Designing a minibinder against a Paenibacillus sigma-70 region 2 protein

How can a small protein grip a helical surface where charged groups lie beside aromatic rings? Burying a ring can pay, but taking water away from a charge is costly unless a polar partner replaces it. This is the problem posed by a site on an RNA polymerase sigma-70 region 2 domain-containing protein from Paenibacillus. All structures and binding effects described here come from computation, and none is measured.

Target sequence: MKKLTRRRRPKQSPIEQQRENKQKRIVAMYPAERIEKILRTEAEWKNMSYRAQERREMNLADELLRFDPVRRLIYGAAYRWTNAYQDKRLTFEDFLSAFYEAVWRVIDAYTWATDFYLYETMSRAIQKRGLSILRATGTDKRRAFHEALPLADEI

Starting binder, 77 residues: MSKVEKMAMEFFNSVMAGTLTDEQILQRLKDIAEELKKEGHKDAAEFLEEELEEMPDNPDGGDVVFILKAVLELVRQ

Modelled complex:
């Protein structure tokens, strides 16, 4: 006869477990200032998503691209990537435009049912876009990779 | 171009070139804030002064560039 074992804690739903796992991960990975940006951006996305469900004309991506932490993320990246390229063939505005597009695509596809927060996903898309630009210009990828790419998005 | 727009453009180029000290960056932002007031750009000046109040002694170049572009957007409204 098989014994029934009582759990010490109430069972979490899959959604609650995912949320707890994401929070634990970012606490382990990032400094406090970065965690604040991640959580603040996620909260704003939730708020705007809720309001967008009630207003069919509201474009969620356009609204979030006006949100200050998102703009600072994009502008900071454009600044750092422009400085990593010293030949001036690509301007600050070229990087800025490319990173706005990358972030727009992320927001358009983002759902709350993912393993990563929106801010993290945007940061990763910006990094991938910068690497793509680097390859397209024919710059020595090993040198530029070490010099241009910080380990984490510290914007 | 207006005087403040010329100041902002020259400052932007200097920030991108990495030729300014932290003290010079802070002073240039203060100079731009004063010129914005002289030219009647109250909203842009107010925004820049609020940013300066919270700015550290070693400002991040990415934040400086964002602030400058935001100022220019307010000037051109």
């Amino acid at each position: 006869m098989k014994k029934l074992t009582r759990r010490r804690r109430p069972k979490q739903s899959p959604i609650e477990q995912q949320r707890e796992n994401k929070q634990k991960r970012i606490v382990a990975m990032y400094p406090a200032e970065r965690i604040e940006k991640i959580l603040r951006t996620e909260a704003e996305w939730k708020n705007m998503s809720y309001r967008a469900q009630e207003r069919r004309e509201m474009n969620l991506a356009d609204e979030l691209l006006r949100f200050d932490p998102v703009r600072r993320l994009i502008y900071g990246a454009a600044y750092r990537w422009t400085n990593a390229y010293q030949d001036k063939r690509l301007t600050f505005e070229d990087f800025l435009s490319a990173f706005y597009e990358a972030v727009w695509r992320v927001i358009d596809a983002y759902t709350w049912a993912t393993d990563f927060y929106l801010y993290e996903t945007m940061s990763r898309a910006i990094q991938k876009r910068g690497l793509s630009i680097l390859r397209a210009t024919g710059t020595d990828k090993r040198r530029a990779f070490h010099e241009a790419l910080p380990l984490a998005d510290e914007i | 171009m207006s005087k403040v727009e010329k100041m902002a453009m020259e400052f932007f180029n200097s920030v991108m070139a990495g030729t300014l000290t932290d003290e010079q960056i802070l002073q240039r932002l203060k100079d731009i804030a004063e010129e914005l007031k002289k030219e009647g750009h109250k909203d842009a000046a107010e925004f820049l002064e609020e940013e300066l109040e919270e700015m550290p002694d070693n400002p991040d170049g990415g934040d400086v560039v964002f602030i400058l572009k935001a100022v220019l957007e307010l000037v051109r409204q």

The site includes target Asp68, Arg71, Arg72, Tyr75, Gly76, Tyr79, Thr82, Asn83 and Phe92. Every mutation is in the binder, and each design is compared with the parent sequence, meaning the best one so far.

Design 1. Binder Phe12, on helix 1, rests against target Phe92. What does p.Phe12Met do?

Prediction: The mutation is predicted to impair binding greatly. Met12 finds no stable contact, and binder Glu73 loses its salt bridge to target Arg71, although binder Asp60 gains one to target Arg80. A flexible chain probably cannot replace the broad face of a ring.

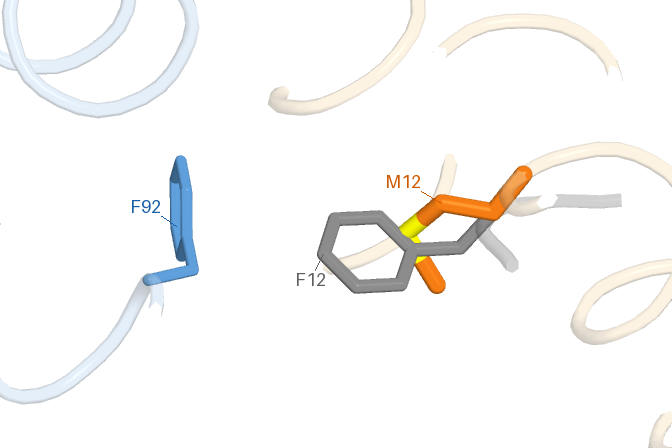
The p.Phe12Met mutation beside target Phe92, with the old side chain gray, the new one orange and the target blue. Dashes in these pictures mark polar contacts in a single prediction; the discussion ignores those that don't recur across predictions.

Design 2. On helix 4, binder Asp63 forms a salt bridge with target Arg72. How does p.Asp63Leu fare?

Prediction: Modelled binding is severely impaired. Leu63 only grazes Arg72. Leucine is close to aspartate in size, so the missing negative charge is the likely cause.

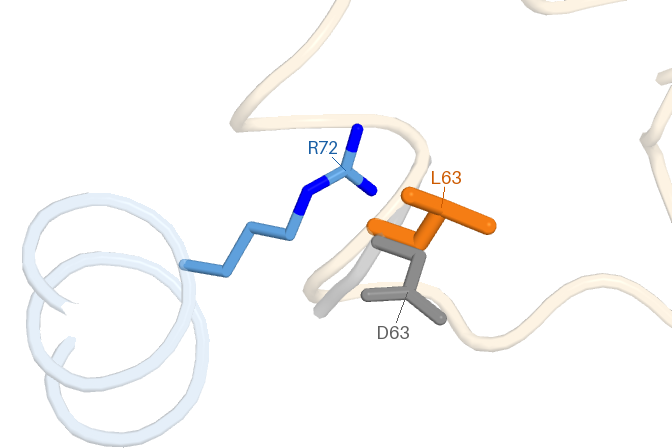
Close-up of p.Asp63Leu with target Arg72.

Design 3. Binder Phe66 lies against target Asp68, Arg71, Arg72 and Tyr75, while binder Glu73, also on helix 4, pairs with Arg71. What follows from p.Phe66Lys + p.Glu73Leu?

Prediction: The pair is predicted to impair binding greatly, and the binder cannot be placed reliably. Adding a positive charge and removing a negative one probably suits these arginines poorly, though the two effects are not separated here.

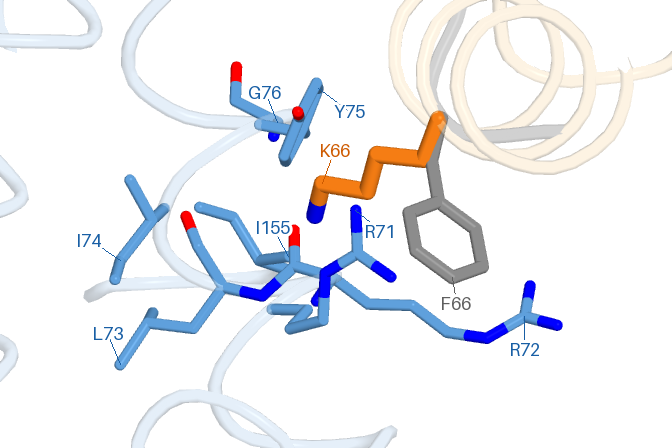
The p.Phe66Lys mutation overlaid on the parent pose, near target Arg71, Arg72 and Tyr75.

Design 4. Binder Phe12 meets target Phe92, and binder Phe66 covers the patch around target Arg72 and Tyr75. What about p.Phe12Tyr + p.Phe66Asn?

Prediction: A large impairment is predicted, with no dependable binding arrangement. Tyrosine adds a hydroxyl to one ring, while asparagine replaces the other with a small polar group. Either might disturb packing.

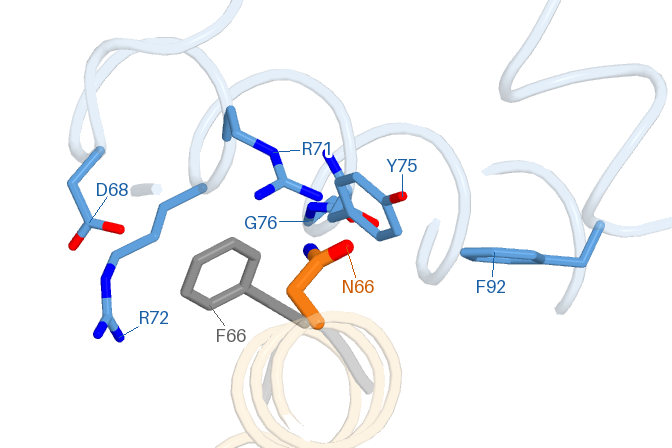
The p.Phe66Asn mutation on the parent pose, with target Asp68, Arg71, Arg72 and Tyr75.

Design 5. Binder Ala70, one helical turn beyond Phe66, has no lasting contact with the target. What does p.Ala70Thr do?

Prediction: This mutation is predicted to improve binding. Thr70 hydrogen-bonds to target Arg71, so a short polar side chain seems to supply a partner that alanine's methyl group cannot. This design becomes the parent sequence.

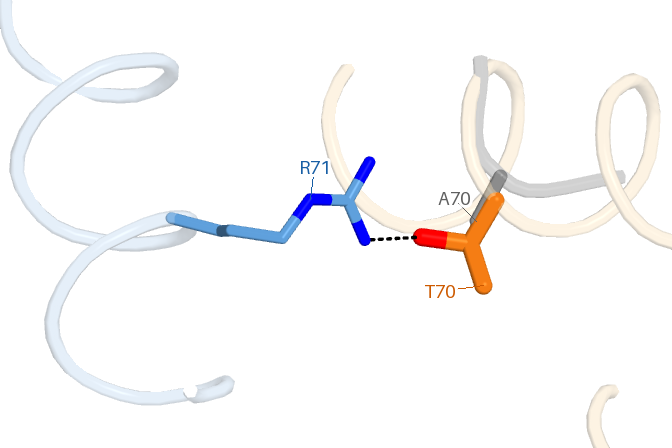
Close-up of p.Ala70Thr with target Arg71.

Design 6. Binder Glu51, on helix 3, pairs with target Arg72, and binder Phe66 in this parent touches target Arg71, Arg72 and Tyr75. How does p.Glu51Pro + p.Phe66Leu fare?

Prediction: Together they are expected to impair binding sharply. Leu66 keeps the same neighbors, but Pro51 makes no steady contact. Proline may distort helix 3 as well as removing the salt bridge, and leucine may fill the patch less well.

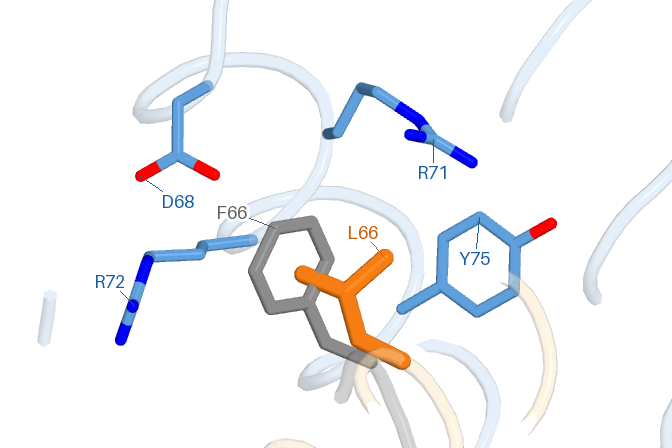
The p.Phe66Leu mutation among target Asp68, Arg71, Arg72 and Tyr75.

Design 7. Binder Phe66 lies on target Arg71, Arg72 and Tyr75, and binder Thr70 hydrogen-bonds to Arg71. What comes of p.Phe66Met + p.Thr70Met?

Prediction: Computed binding is impaired. Met66 touches the same residues, while Met70 leans on Arg71 without the hydrogen bond. Binder Asp63 gains packing against Arg72, but binder Val65 loses target Tyr79 and binder Glu73 loses its bridge to Arg71. Nonpolar contact may be a poor exchange for polar partners at this arginine.

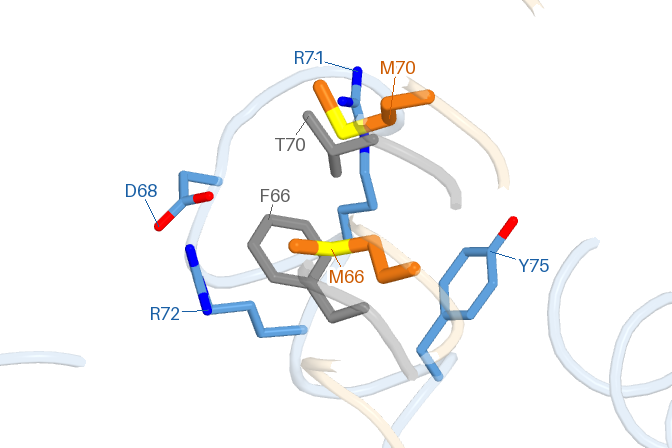
The p.Phe66Met + p.Thr70Met mutations with target Asp68, Arg71, Arg72 and Tyr75.

Design 8. Binder Glu51 bridges to target Arg72, and binder Gly62, on helix 4, just brushes target Gly76 and Tyr79. What is the effect of p.Glu51Ala + p.Gly62Ala?

Prediction: They are predicted to impair binding greatly. Ala51 has no stable contact, Ala62 presses on Tyr79, and the binder shifts. Even a methyl group may crowd this close approach, although the lost bridge could also contribute.

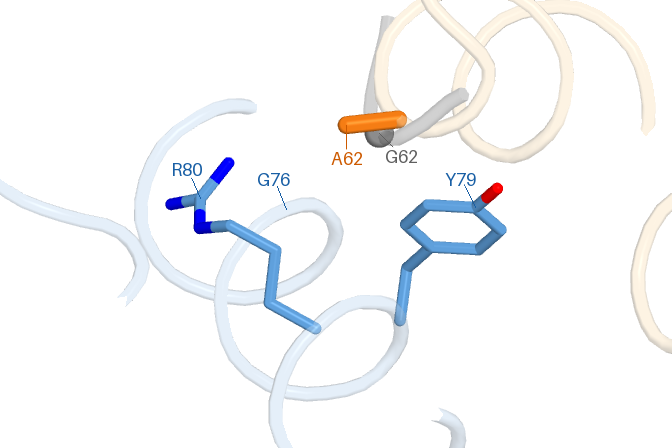
The p.Gly62Ala mutation beside target Gly76, Tyr79 and Arg80.

Design 9. Binder Phe12 contacts target Phe92, and binder Glu73 pairs with target Arg71. How does p.Phe12Ile + p.Glu73Thr compare?

Prediction: The model predicts heavily impaired binding. Neither new residue keeps a steady hold on the target. Both are shorter and branch near the backbone, so they probably fall short of their partners, and threonine also lacks the charge.

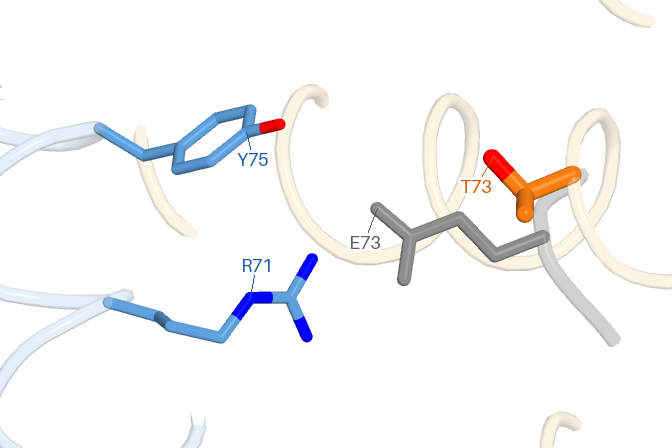
The p.Glu73Thr mutation with target Arg71 and Tyr75.

Design 10. Binder Gly62 lightly touches target Gly76 and Tyr79, while binder Glu73 bridges to target Arg71. What happens with p.Gly62Glu + p.Glu73Asp?

Prediction: This combination is predicted to impair binding greatly. Yet Asp73 keeps the bridge, and Glu62 packs against target Gly76, Tyr79 and Arg80, forming a salt bridge with the last. These contacts do not explain the loss. Crowding at position 62 or the shorter reach of aspartate might.

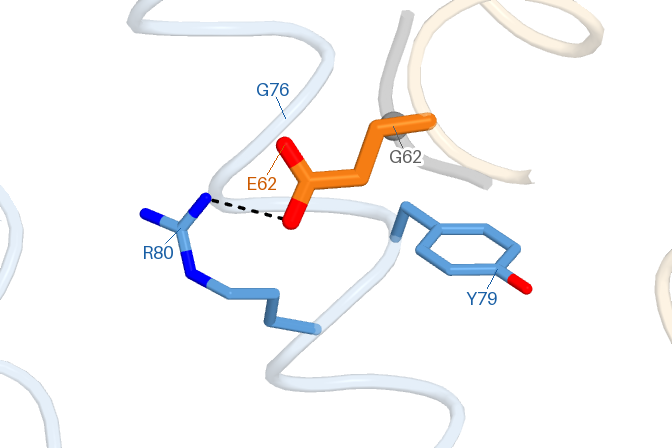
The p.Gly62Glu mutation among target Gly76, Tyr79 and Arg80.

Design 11. Binder Val15, on helix 1, skims target Tyr79, and binder Glu51 pairs with target Arg72. What does p.Val15Gln + p.Glu51Tyr do?

Prediction: Binding is predicted to stay about the same. Gln15 hydrogen-bonds to Tyr79, while Tyr51 only grazes target Asp68 and Arg72. The new bond may offset the lost bridge, or both may matter little. The parent sequence is retained.

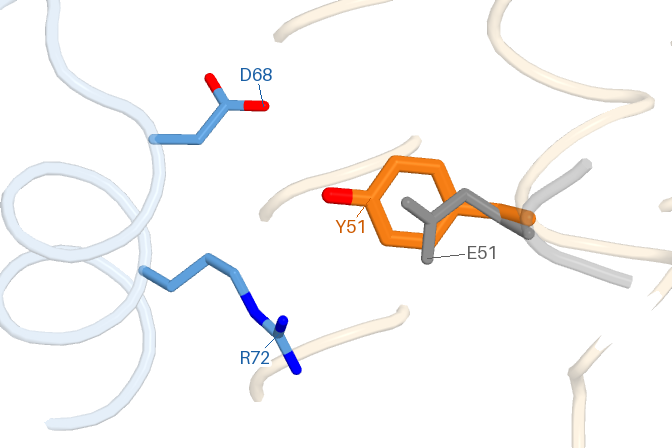
The p.Glu51Tyr mutation with target Asp68 and Arg72.

Design 12. Binder Phe66 sits against target Arg71, Arg72 and Tyr75. How does an acid fare there, in p.Phe66Glu?

Prediction: It is predicted to impair binding severely, leaving the binder's placement uncertain. Despite the nearby positive charges, this position appears to need a broad nonpolar surface against the tyrosine and the arginine side chains.

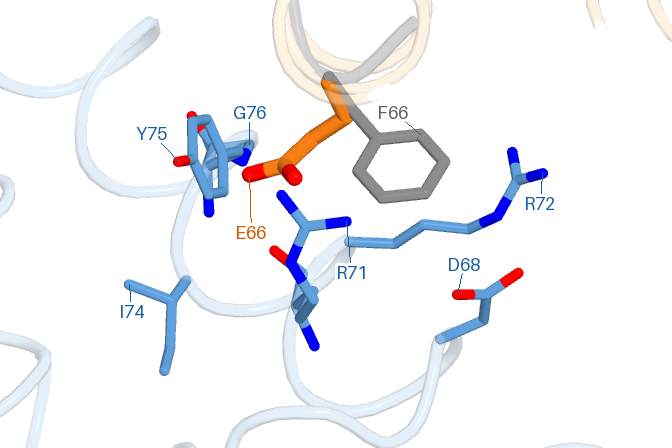
The p.Phe66Glu mutation on the parent pose, near target Arg71, Arg72 and Tyr75.

Design 13. Binder Val65, on helix 4, nestles against target Tyr79 and Phe92. What follows from p.Val65Tyr?

Prediction: Expected binding is greatly impaired, and no reliable arrangement emerges. The space among the target's rings probably fits a compact side chain but cannot take another ring.

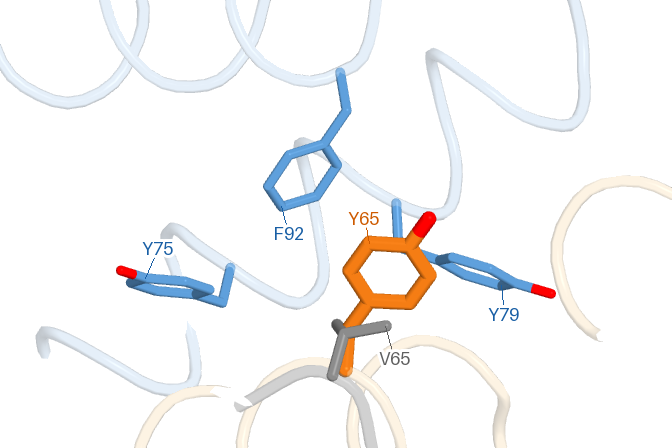
The p.Val65Tyr mutation with target Tyr75, Tyr79 and Phe92.

Design 14. With binder Phe66 still against target Arg71, Arg72 and Tyr75, what does p.Phe66Lys do alone?

Prediction: Lysine is predicted to impair binding greatly even with binder Glu73 intact, and the docking is again uncertain. Since glutamate also fares badly, losing the ring is the likely shared cause, with charge repulsion a possible extra cost here.

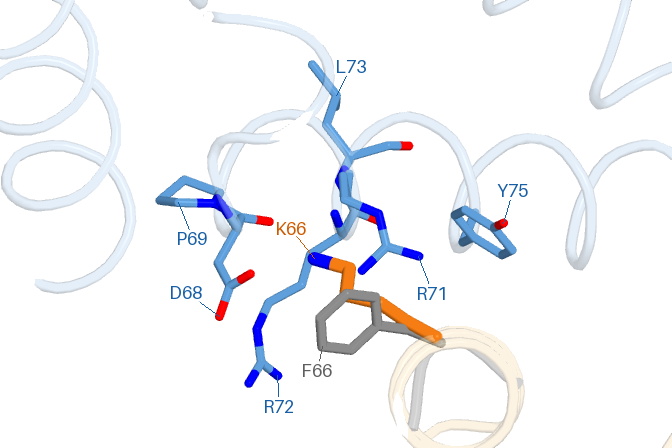
The p.Phe66Lys mutation on the parent pose, with target Asp68, Arg71, Arg72 and Tyr75.

Design 15. Binder Glu51 pairs with target Arg72, while binder Lys69, on helix 4, lies on target Tyr75 and bridges to target Glu93. What about p.Glu51Asp + p.Lys69Tyr?

Prediction: Modelled binding is essentially unchanged. Asp51 preserves the bridge to Arg72, and Tyr69 packs against target Tyr75 and Phe92. The bridge to Glu93 may be dispensable, or the added packing may compensate. The parent sequence stays.

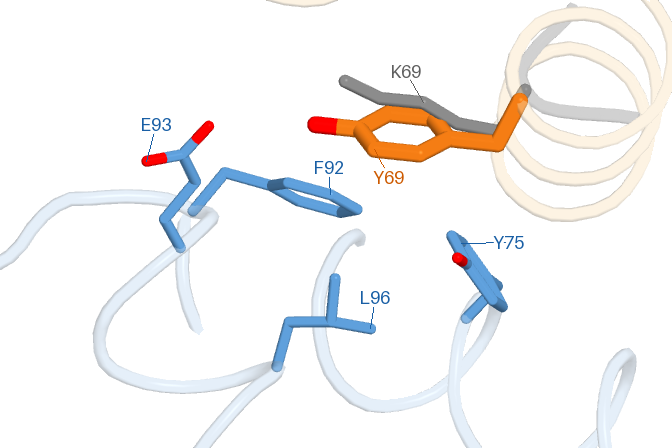
The p.Lys69Tyr mutation with target Tyr75, Phe92, Glu93 and Leu96.

Design 16. Binder Lys69 contacts target Tyr75 and Glu93, whereas binder Leu74, further along helix 4, has no steady target contact. How does p.Lys69Ala + p.Leu74Lys fare?

Prediction: The pair is predicted to improve binding. Ala69 still touches Tyr75 but gives up the salt bridge, and Lys74 makes no stable contact. Binder Val65 now reaches Tyr75, and binder Phe66 regains target Asp68. Helix 4 may seat more snugly, though neither mutation can be credited alone. Both join Thr70 in the new parent sequence.

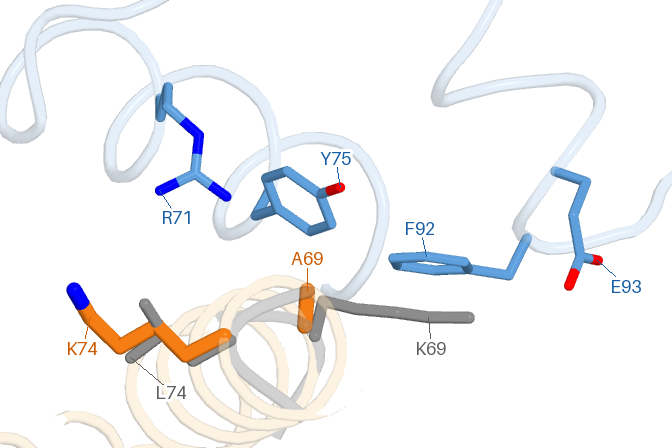
The p.Lys69Ala + p.Leu74Lys mutations with target Arg71, Tyr75, Phe92 and Glu93.

Design 17. Binder Phe66 now touches target Asp68, Arg71, Arg72 and Tyr75. What does p.Phe66Leu do by itself?

Prediction: Leucine is predicted to impair binding. It keeps the arginines and Tyr75 but loses Asp68. Nonpolar character seems enough to hold the binder in place, while the larger, flatter ring probably covers the patch better.

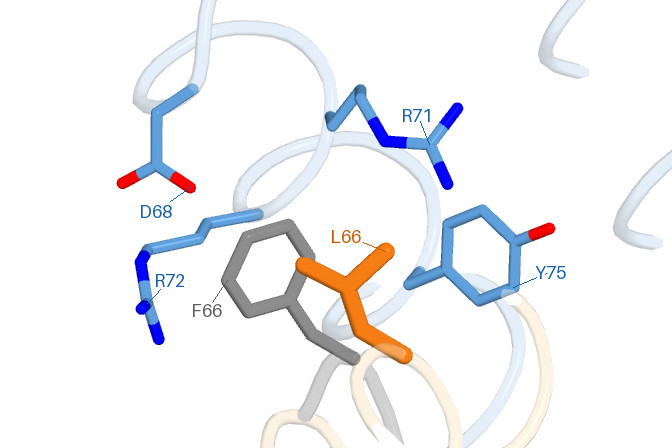
Close-up of p.Phe66Leu with target Asp68, Arg71, Arg72 and Tyr75.

Design 18. Binder Phe66 covers that same patch, and binder Glu73 pairs with target Arg71. What comes of p.Phe66Arg + p.Glu73Ala?

Prediction: A large impairment of binding is predicted, and the binder docks differently. Arg66 hydrogen-bonds to target Tyr75, packs against target Phe92 and bridges to target Glu93, while Ala73 merely grazes target Lys88. These new contacts apparently cannot make up for those given up.

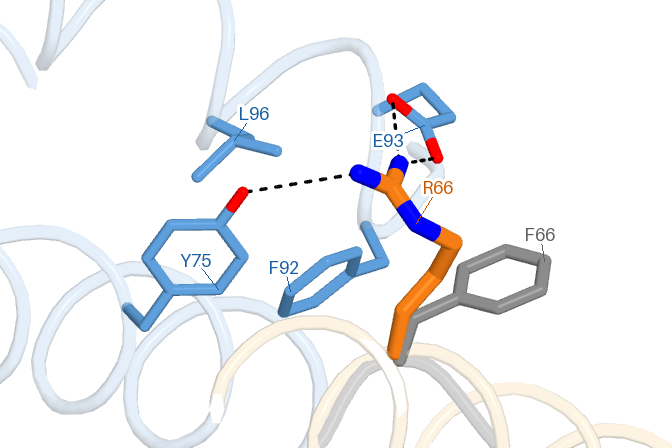
The p.Phe66Arg mutation with target Tyr75, Phe92, Glu93 and Leu96, the parent binder overlaid on the new pose.

The best overall is design 16, carrying p.Lys69Ala + p.Ala70Thr + p.Leu74Lys. It is predicted to improve binding greatly over the starting binder, and its interface is modelled with confidence.

Final sequence: MSKVEKMAMEFFNSVMAGTLTDEQILQRLKDIAEELKKEGHKDAAEFLEEELEEMPDNPDGGDVVFILATVLEKVRQ

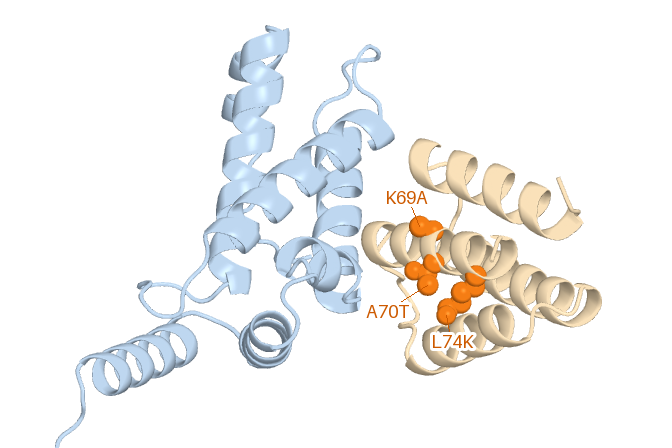
The whole final complex, with the target pale blue, the binder pale orange and the side chains that differ from the start as orange spheres.

What does this target want from a binder? The predictions favor a nonpolar center built from helices 4 and 1. Binder Phe66 lays a ring across target Asp68, Arg71, Arg72 and Tyr75, and compact binder Val65 fits among target Tyr75, Tyr79 and Phe92. Binder Phe12 supplies a ring against Phe92. Binder Met16 touches target Tyr79, Thr82 and Phe92, but its importance is untested.

Around that center, the predictions favor polar partners for the target's arginines: an acid at binder position 63 for Arg72, and threonine at 70 for Arg71. Binder Glu73 also pairs with Arg71 and looks worth keeping, although it is never mutated alone. Binder position 51 accepts aspartate or tyrosine in the combinations tried. Alanine at 69 and lysine at 74 are favored as a pair, with no salt bridge to target Glu93.

The predictions argue against charged or smaller side chains at binder position 66, a bulky ring at 65, and losing the ring at 12 or the acid at 63. With less certainty, since these mutations come only in pairs, they also discourage proline at 51 and anything larger than glycine at 62.